A site that mixes exposed hydrophobic side chains with amides and charges poses a double problem: a binder must cover the nonpolar surface while leaving nearby polar groups a partner or access to water. Here the site belongs to a DUF3343 domain-containing protein from Lachnospiraceae, and the binder is an antibody Fv. All structures and binding changes are computational predictions, not laboratory measurements.

Target sequence: MHQMDYYYILAFENTRDAMTALSLSREQIRALIMPIPSDISSGCGLALRFPDSTEEQILSFCQKLDFPCTLYKMVTAKVNGRRAVTKLFQQQHS

Starting design: VH: EVQLQQSGAELVRPGALVKLSCKASGFIFTELFIHWVKQRPEQGLEWIGWIYAASGSTIYDPRFRGKASITADTSSNTAYLQLSSLTSEDAAVYYCATPVRRGGLRLEYWGQGTTLTVSA VL: DIQMTQSPSSLFASLGGKVTITCKASQDIQNFLAWFQHKPGKGPRLLIHYSKKLAPGIPSRFSGSGSGRDYSFSISNLEPEDIATYYCLQSFDYWTFGGGTKLEIK

Numbering is sequential along each chain. Binder residues are marked VH or VL, and unmarked residues belong to the target. The parent is the best design so far.

Initially, VH Phe33, VH Trp50 and VH Tyr52 gather around Leu59 on a target helix, with the phenylalanine and tyrosine also reaching Phe89 on a strand. VH His35 hydrogen-bonds to Gln63, against which VL Trp95 rests, while VL Phe32 meets Leu24 and Lys64.

## Round 1

VL Phe92Ile, in short, likely makes no difference to predicted binding. Either residue at this CDR-L3 position touches Gln28 and hydrogen-bonds to Lys64 through its own backbone, so the ring appears dispensable. The starting design remains the parent.

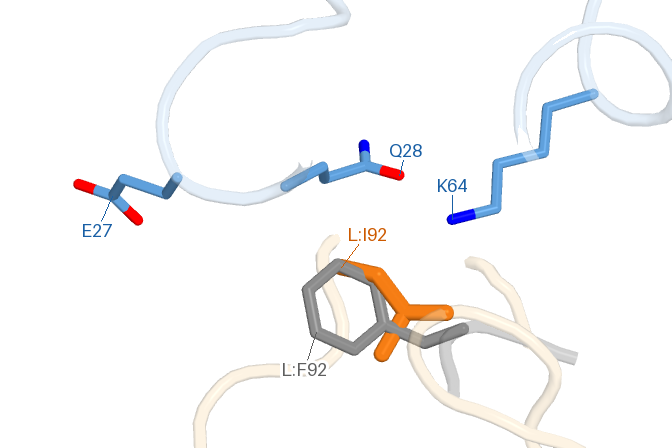
VL Phe92Ile near Glu27, Gln28 and Lys64, with the old side chain gray, the new one orange and target residues blue. Dashes in these pictures mark polar contacts in a single prediction; the discussion ignores those that don't recur across predictions.

## Round 2

For VH Tyr52Asn/Leu105Phe, the predicted consequence for complex formation is a large loss. In the parent, VH Tyr52 of CDR-H2 covers Leu59, Leu88 and Phe89 and hydrogen-bonds to the Leu88 backbone, while VH Leu105 of CDR-H3 meets Gln63 and Lys64. The variant cannot be placed reliably. Asparagine may be too short to span helix and strand, but either mutation could be responsible.

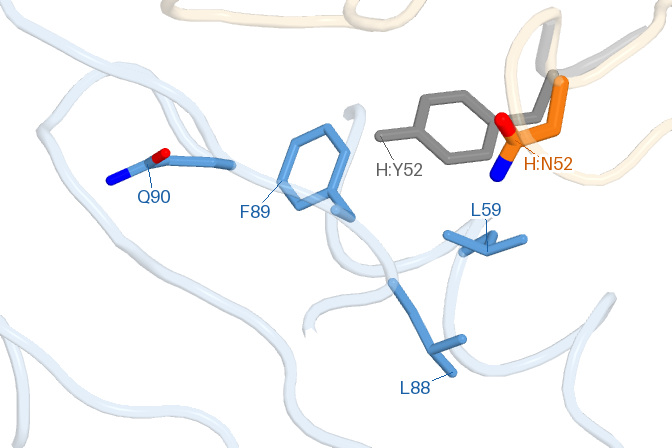
VH Tyr52Asn overlaid on the parent's pose, with Leu59, Leu88 and Phe89.

## Round 3

VH Gly103Tyr with VL Gln30Lys/Phe92Ile leaves the Fv a stronger predicted binder, and this becomes the parent. In CDR-H3, VH Tyr103 lies against Asp66 and Gln91, where glycine has no stable contact. In CDR-L1, VL Lys30 turns a glancing approach to Glu27 into a salt bridge. VL Ile92 keeps its contacts and also leans on Lys64. Added aromatic surface and charge pairing are both plausible contributors, though neither is isolated.

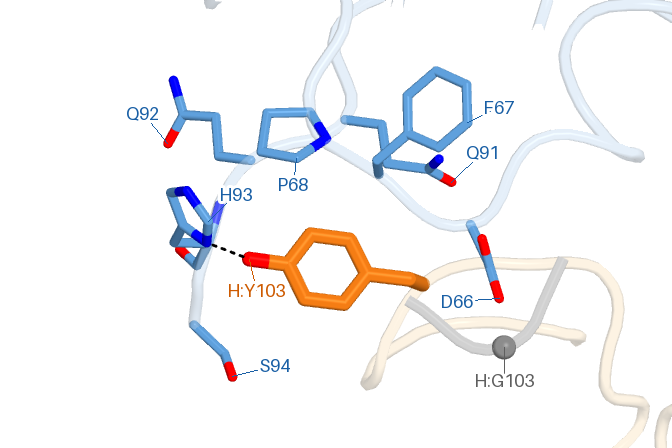
VH Gly103Tyr with Asp66, Gln91 and neighbouring target residues.

## Round 4

Carrying VH Trp50His/Thr58Arg and VL Lys30Thr, the Fv is predicted to bind far worse than the parent. No dependable pose emerges. The mutations shrink the CDR-H2 ring resting on Ser60, introduce arginine where threonine only grazes Glu56, and remove the charge paired with Glu27. Their individual costs cannot be separated.

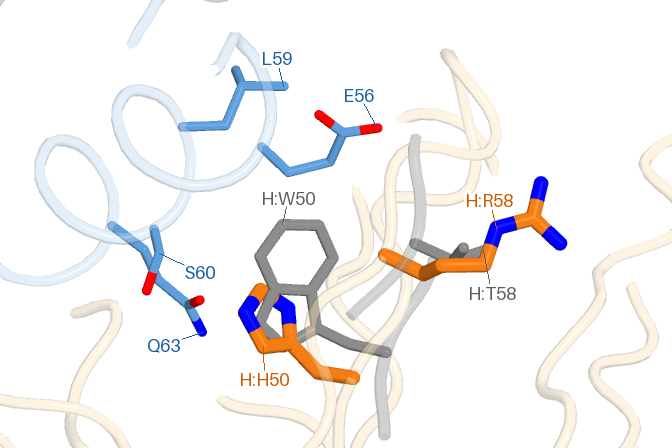
VH Trp50His/Thr58Arg with Glu56, Leu59, Ser60 and Gln63.

## Round 5

Bearing VH Glu31Gly and VL Ser91Ala, the Fv is expected to bind more strongly, and both mutations are kept. VH position 31 in CDR-H1 has no persistent target contact before or after, and VL position 91 in CDR-L3 merely brushes Lys64, so direct contacts do not explain the gain. The effect may be indirect: VH His35 regains its hydrogen bond to Gln63, the VH Arg101 backbone bonds to Gln91, and VH Arg102 reaches Phe89.

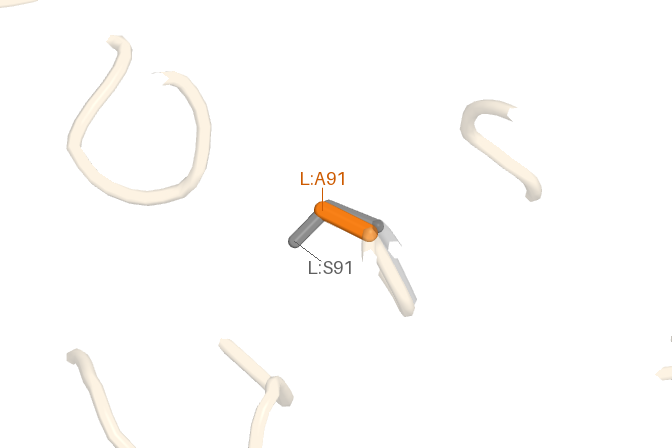
VL Ser91Ala, with no target residue near enough to be drawn.

## Round 6

VH Ser57Gly/Gly104Ser with VL Ile92Leu is a large loss for predicted binding. In the parent, VH Ser57 of CDR-H2 hydrogen-bonds to Glu55 and touches Glu56, VH Gly104 of CDR-H3 bonds backbone to backbone with Gln63, and VL Ile92 contacts Gln28 and Lys64. The variant's placement is uncertain. Losing the hydroxyl, crowding the backbone bond or altering the branching beside Gln28 could each contribute.

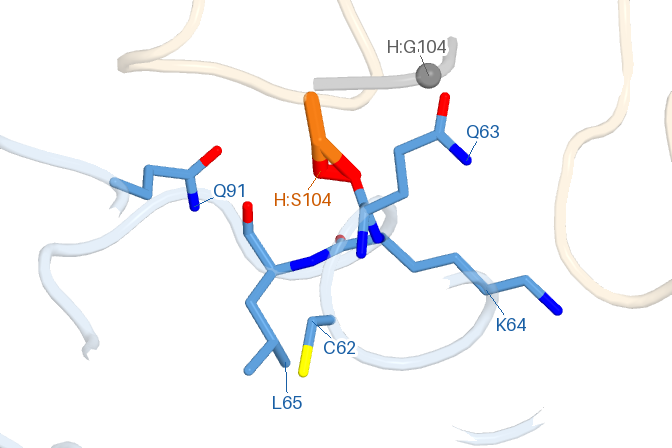
VH Gly104Ser with Cys62, Gln63, Lys64, Leu65 and Gln91.

## Round 7

The prediction for VH Tyr52Asn/Arg101Met/Tyr103His, in brief, is much worse binding. In the parent, VH Tyr52 spans helix and strand, VH Tyr103 lies along Lys64, Leu65 and Asp66, and VH Arg101 of CDR-H3 contacts Gln91 and Ser94. The variant yields no trustworthy complex. As in round 2, suspicion falls on VH Tyr52Asn, but it again has companions.

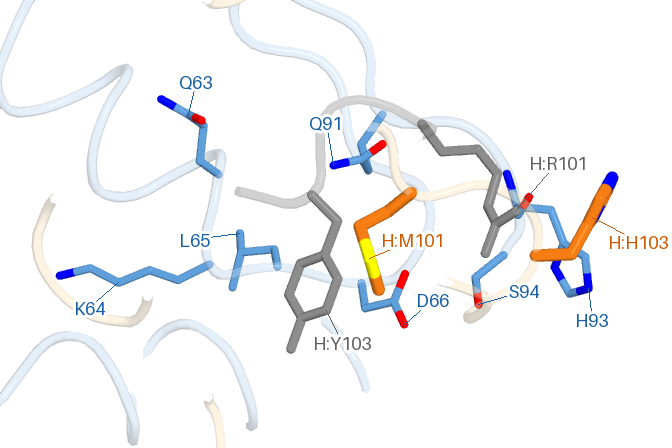
VH Arg101Met/Tyr103His overlaid on the parent's pose, with Lys64, Leu65, Asp66, Gln91 and Ser94.

## Round 8

VH Phe33His has a strongly unfavourable computed effect on complex formation. The CDR-H1 phenylalanine sits among Leu59, Gln63 and Phe89. Histidine keeps only Phe89 of these and hydrogen-bonds to the Gln90 backbone as the Fv shifts. VH Trp50 and VH Tyr52 find new contacts but leave Ser60 and Leu59, respectively, and VH His35 loses Gln63. A smaller, polar ring seems poorly suited to this largely hydrophobic patch.

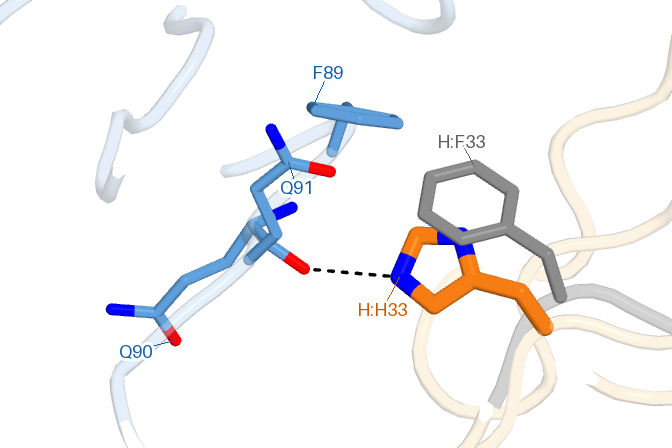
VH Phe33His with Phe89, Gln90 and Gln91, the parent overlaid on the variant's pose.

## Round 9

VH Ser57Pro/Arg101Gly with VL Ala91Leu leaves the Fv a far weaker predicted binder. Its orientation on the target is unresolved. Proline removes the hydroxyl bonded to Glu55, glycine deletes the side chain touching Ser94 and may loosen CDR-H3, and leucine adds bulk near Lys64. Any of these could matter.

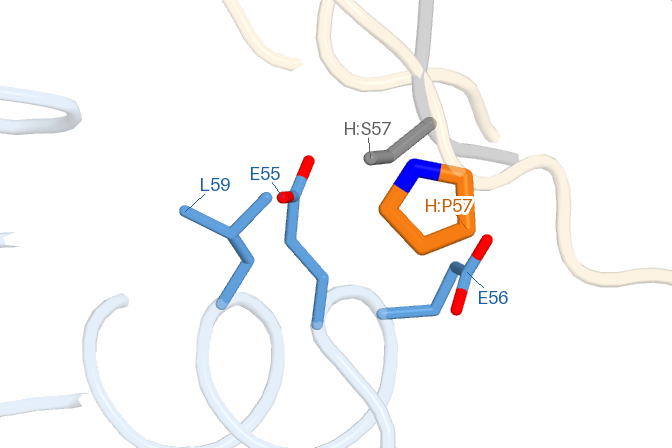
VH Ser57Pro overlaid on the parent's pose, with Glu55, Glu56 and Leu59.

## Round 10

Carrying VH Phe33Ile, the Fv is computed to bind far worse than the parent. Without the ring that meets Leu59, Gln63 and Phe89, no convincing pose is found. Isoleucine is also nonpolar, which suggests that shape and reach matter alongside hydrophobicity.

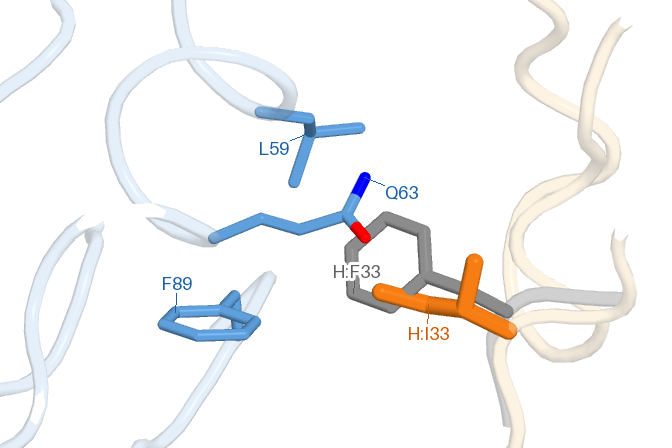
VH Phe33Ile overlaid on the parent's pose, with Leu59, Gln63 and Phe89.

## Round 11

Bearing VH Ser57Tyr, the Fv is expected to bind much less strongly. Serine fits against Glu56 and hydrogen-bonds to Glu55, whereas the tyrosine variant has no well-defined placement. Tyrosine retains a hydroxyl, but its ring probably carries it too far out and crowds the helix.

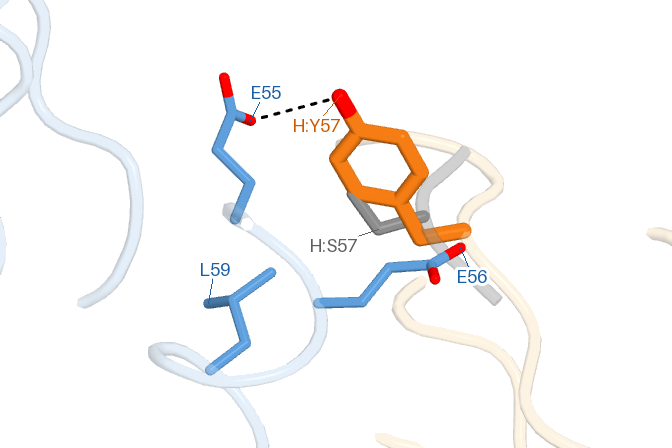
VH Ser57Tyr with Glu55, Glu56 and Leu59.

## Round 12

VH Trp50Pro with VL Ile92Ser is a severe loss for modelled binding. In the parent, the tryptophan covers Glu56, Leu59 and Ser60 and the isoleucine side chain meets Gln28. The variant's contacts cannot be assigned. Both mutations remove nonpolar surface, and proline may also distort the base of CDR-H2.

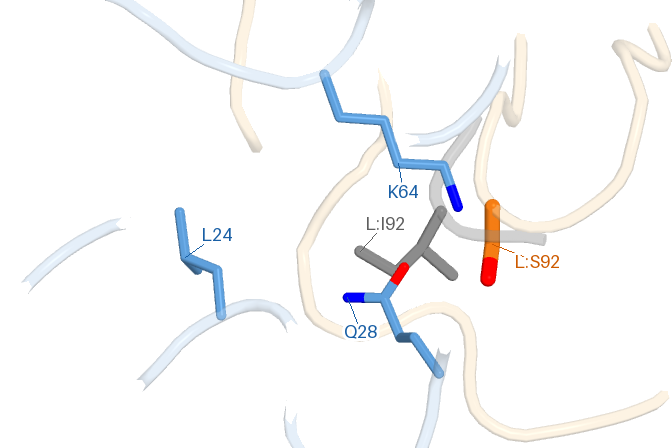
VL Ile92Ser with Leu24, Gln28 and Lys64.

## Round 13

For VH Gly104Thr, the short answer is worse predicted binding. Glycine's backbone-to-backbone bond with Gln63 gives way to a side-chain bond to that backbone, and both the threonine and VH Leu105 now touch Gln63. However, VH His35 loses its bond to Gln63, VH Trp50 its contact with Leu59, and VH Arg101 its bond to Gln91. Accommodating a side chain here apparently disturbs the surrounding fit.

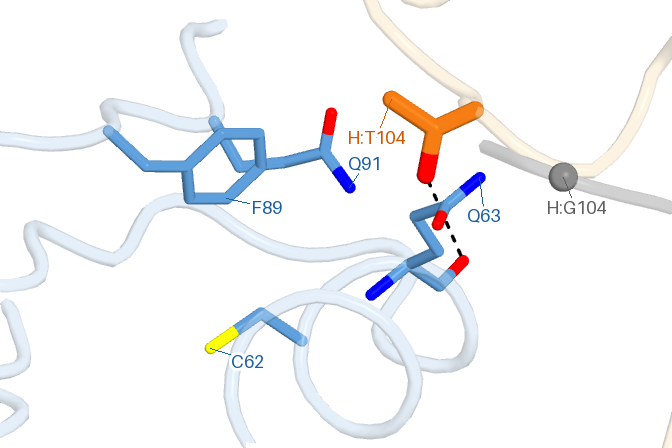
VH Gly104Thr with Cys62, Gln63, Phe89 and Gln91.

## Round 14

For VH Phe33Val, the computed consequence for complex formation is a large loss. The variant settles into no credible pose. Valine is branched like isoleucine and smaller still, so it presumably cannot bridge Leu59, Gln63 and Phe89 as the phenyl ring does.

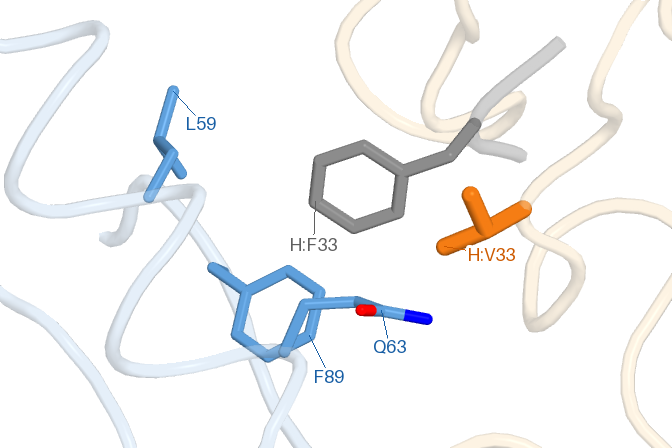
VH Phe33Val with Leu59, Gln63 and Phe89.

## Round 15

VH Arg102Ser leaves the Fv a stronger predicted binder and gives the new parent. At this CDR-H3 position, serine keeps the Phe89 contact but gives up arginine's hydrogen bonds with Gln90 and Gln91. Next door, VH Arg101 gains a salt bridge to Asp66 and rests against Gln91. Removing one of two adjacent long, positive side chains may let the other settle more favourably.

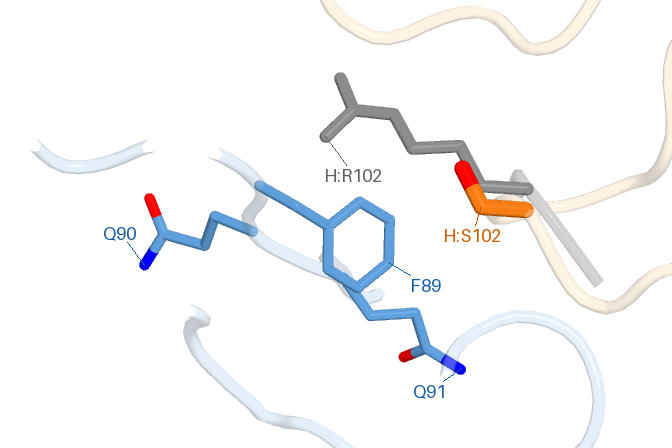
VH Arg102Ser with Phe89, Gln90 and Gln91.

## Round 16

Carrying VH Phe33Leu/Trp50Tyr, the Fv is predicted to bind far worse than the parent. Both original rings touch Leu59, and the variant cannot be positioned with confidence. Each exchange looks conservative, but together they probably leave too little cover over the helix. Neither is tested alone.

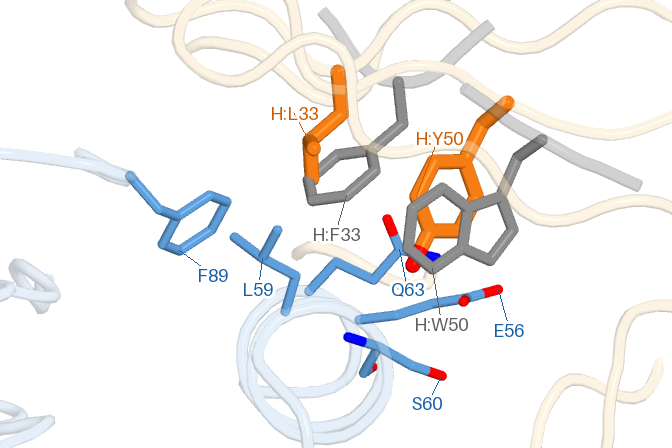
VH Phe33Leu/Trp50Tyr with Glu56, Leu59, Ser60, Gln63 and Phe89.

## Round 17

Bearing VH Phe33Thr/Ser102Asn and VL Ile92Ala, the Fv is expected to bind much less strongly. VH Thr33 only skims Phe89, VL Ala92 loses Gln28, and VH Asn102 adds a bond to the Gln90 backbone. The Fv shifts, gaining strand contacts at Leu88 and Phe89 while shedding helix contacts at Leu59, Ser60 and Gln63. The resemblance to round 8 implicates the missing phenyl ring without isolating it.

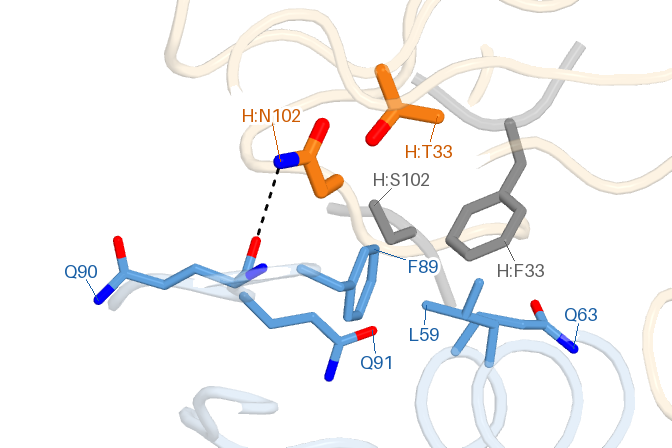
VH Phe33Thr/Ser102Asn with Leu59, Gln63, Phe89, Gln90 and Gln91.

## Round 18

VH Ile59Lys is a large loss for predicted binding. The CDR-H2 lysine keeps isoleucine's contact with Glu56, adds a salt bridge to it and hydrogen-bonds to Ser60. Elsewhere, VH Trp50 leaves Leu59, VH Ser57 leaves Glu56, and VL Lys53 replaces VH Arg101 as the salt-bridge partner of Asp66. These disturbances may outweigh the new polar bonds, although the contacts do not fully explain so large a drop.

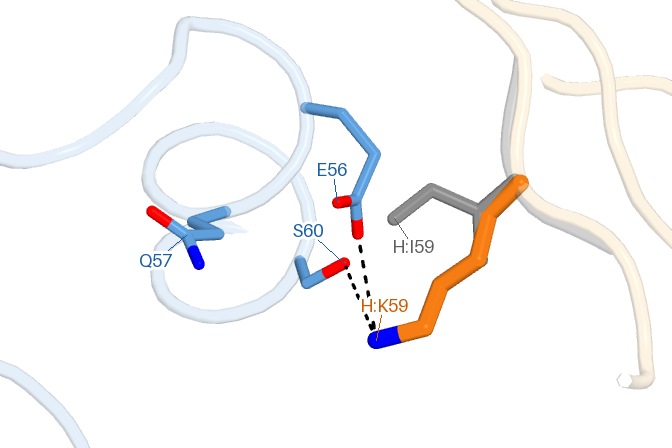
VH Ile59Lys with Glu56, Gln57 and Ser60.

## Final design and site preferences

The best design is that of round 15, which carries VH Glu31Gly/Arg102Ser/Gly103Tyr and VL Gln30Lys/Ser91Ala/Phe92Ile. Its interface is modelled with confidence, and it is predicted to bind far better than the starting design.

Final sequence: VH: EVQLQQSGAELVRPGALVKLSCKASGFIFTGLFIHWVKQRPEQGLEWIGWIYAASGSTIYDPRFRGKASITADTSSNTAYLQLSSLTSEDAAVYYCATPVRSYGLRLEYWGQGTTLTVSA VL: DIQMTQSPSSLFASLGGKVTITCKASQDIKNFLAWFQHKPGKGPRLLIHYSKKLAPGIPSRFSGSGSGRDYSFSISNLEPEDIATYYCLQAIDYWTFGGGTKLEIK

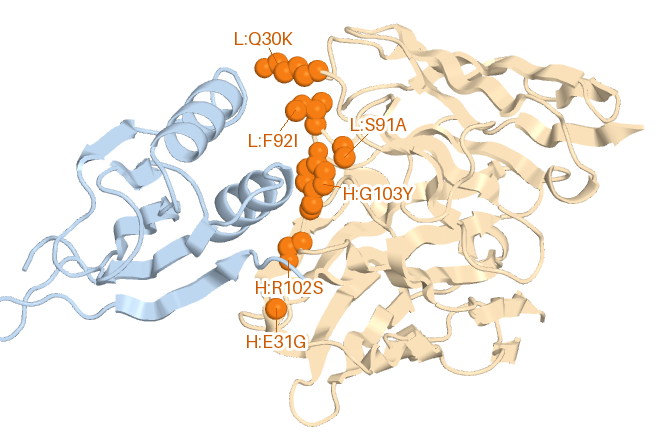
The final complex, with the target pale blue, the binder pale orange and side chains that differ from the start as orange spheres.

The predictions favour an aromatic core over Leu59 and Phe89. The evidence is firmest for VH Phe33, where histidine, isoleucine and valine are each very costly alone. VH Trp50 and VH Tyr52 also appear worth keeping, although they are changed only in combinations. Around Gln63, the favoured arrangement is a hydrogen bond from VH His35, packing from VL Trp95 and a close backbone approach by VH Gly104. Beside Glu55 and Glu56, it is the small hydroxyl side chain of VH Ser57 and the nonpolar VH Ile59.

The rim allows more variation. The favoured design pairs VH Arg101 with Asp66, sets a small serine at VH position 102, and lays VH Tyr103 along the loop holding Asp66. VL Lys30 arrives with that tyrosine, but its salt bridge to Glu27 is not among the final contacts. VL position 92 accepts phenylalanine or isoleucine. The predictions argue against shrinking the core rings, adding bulk at VH positions 57 and 104, and gaining a local polar bond at the expense of the surrounding packing.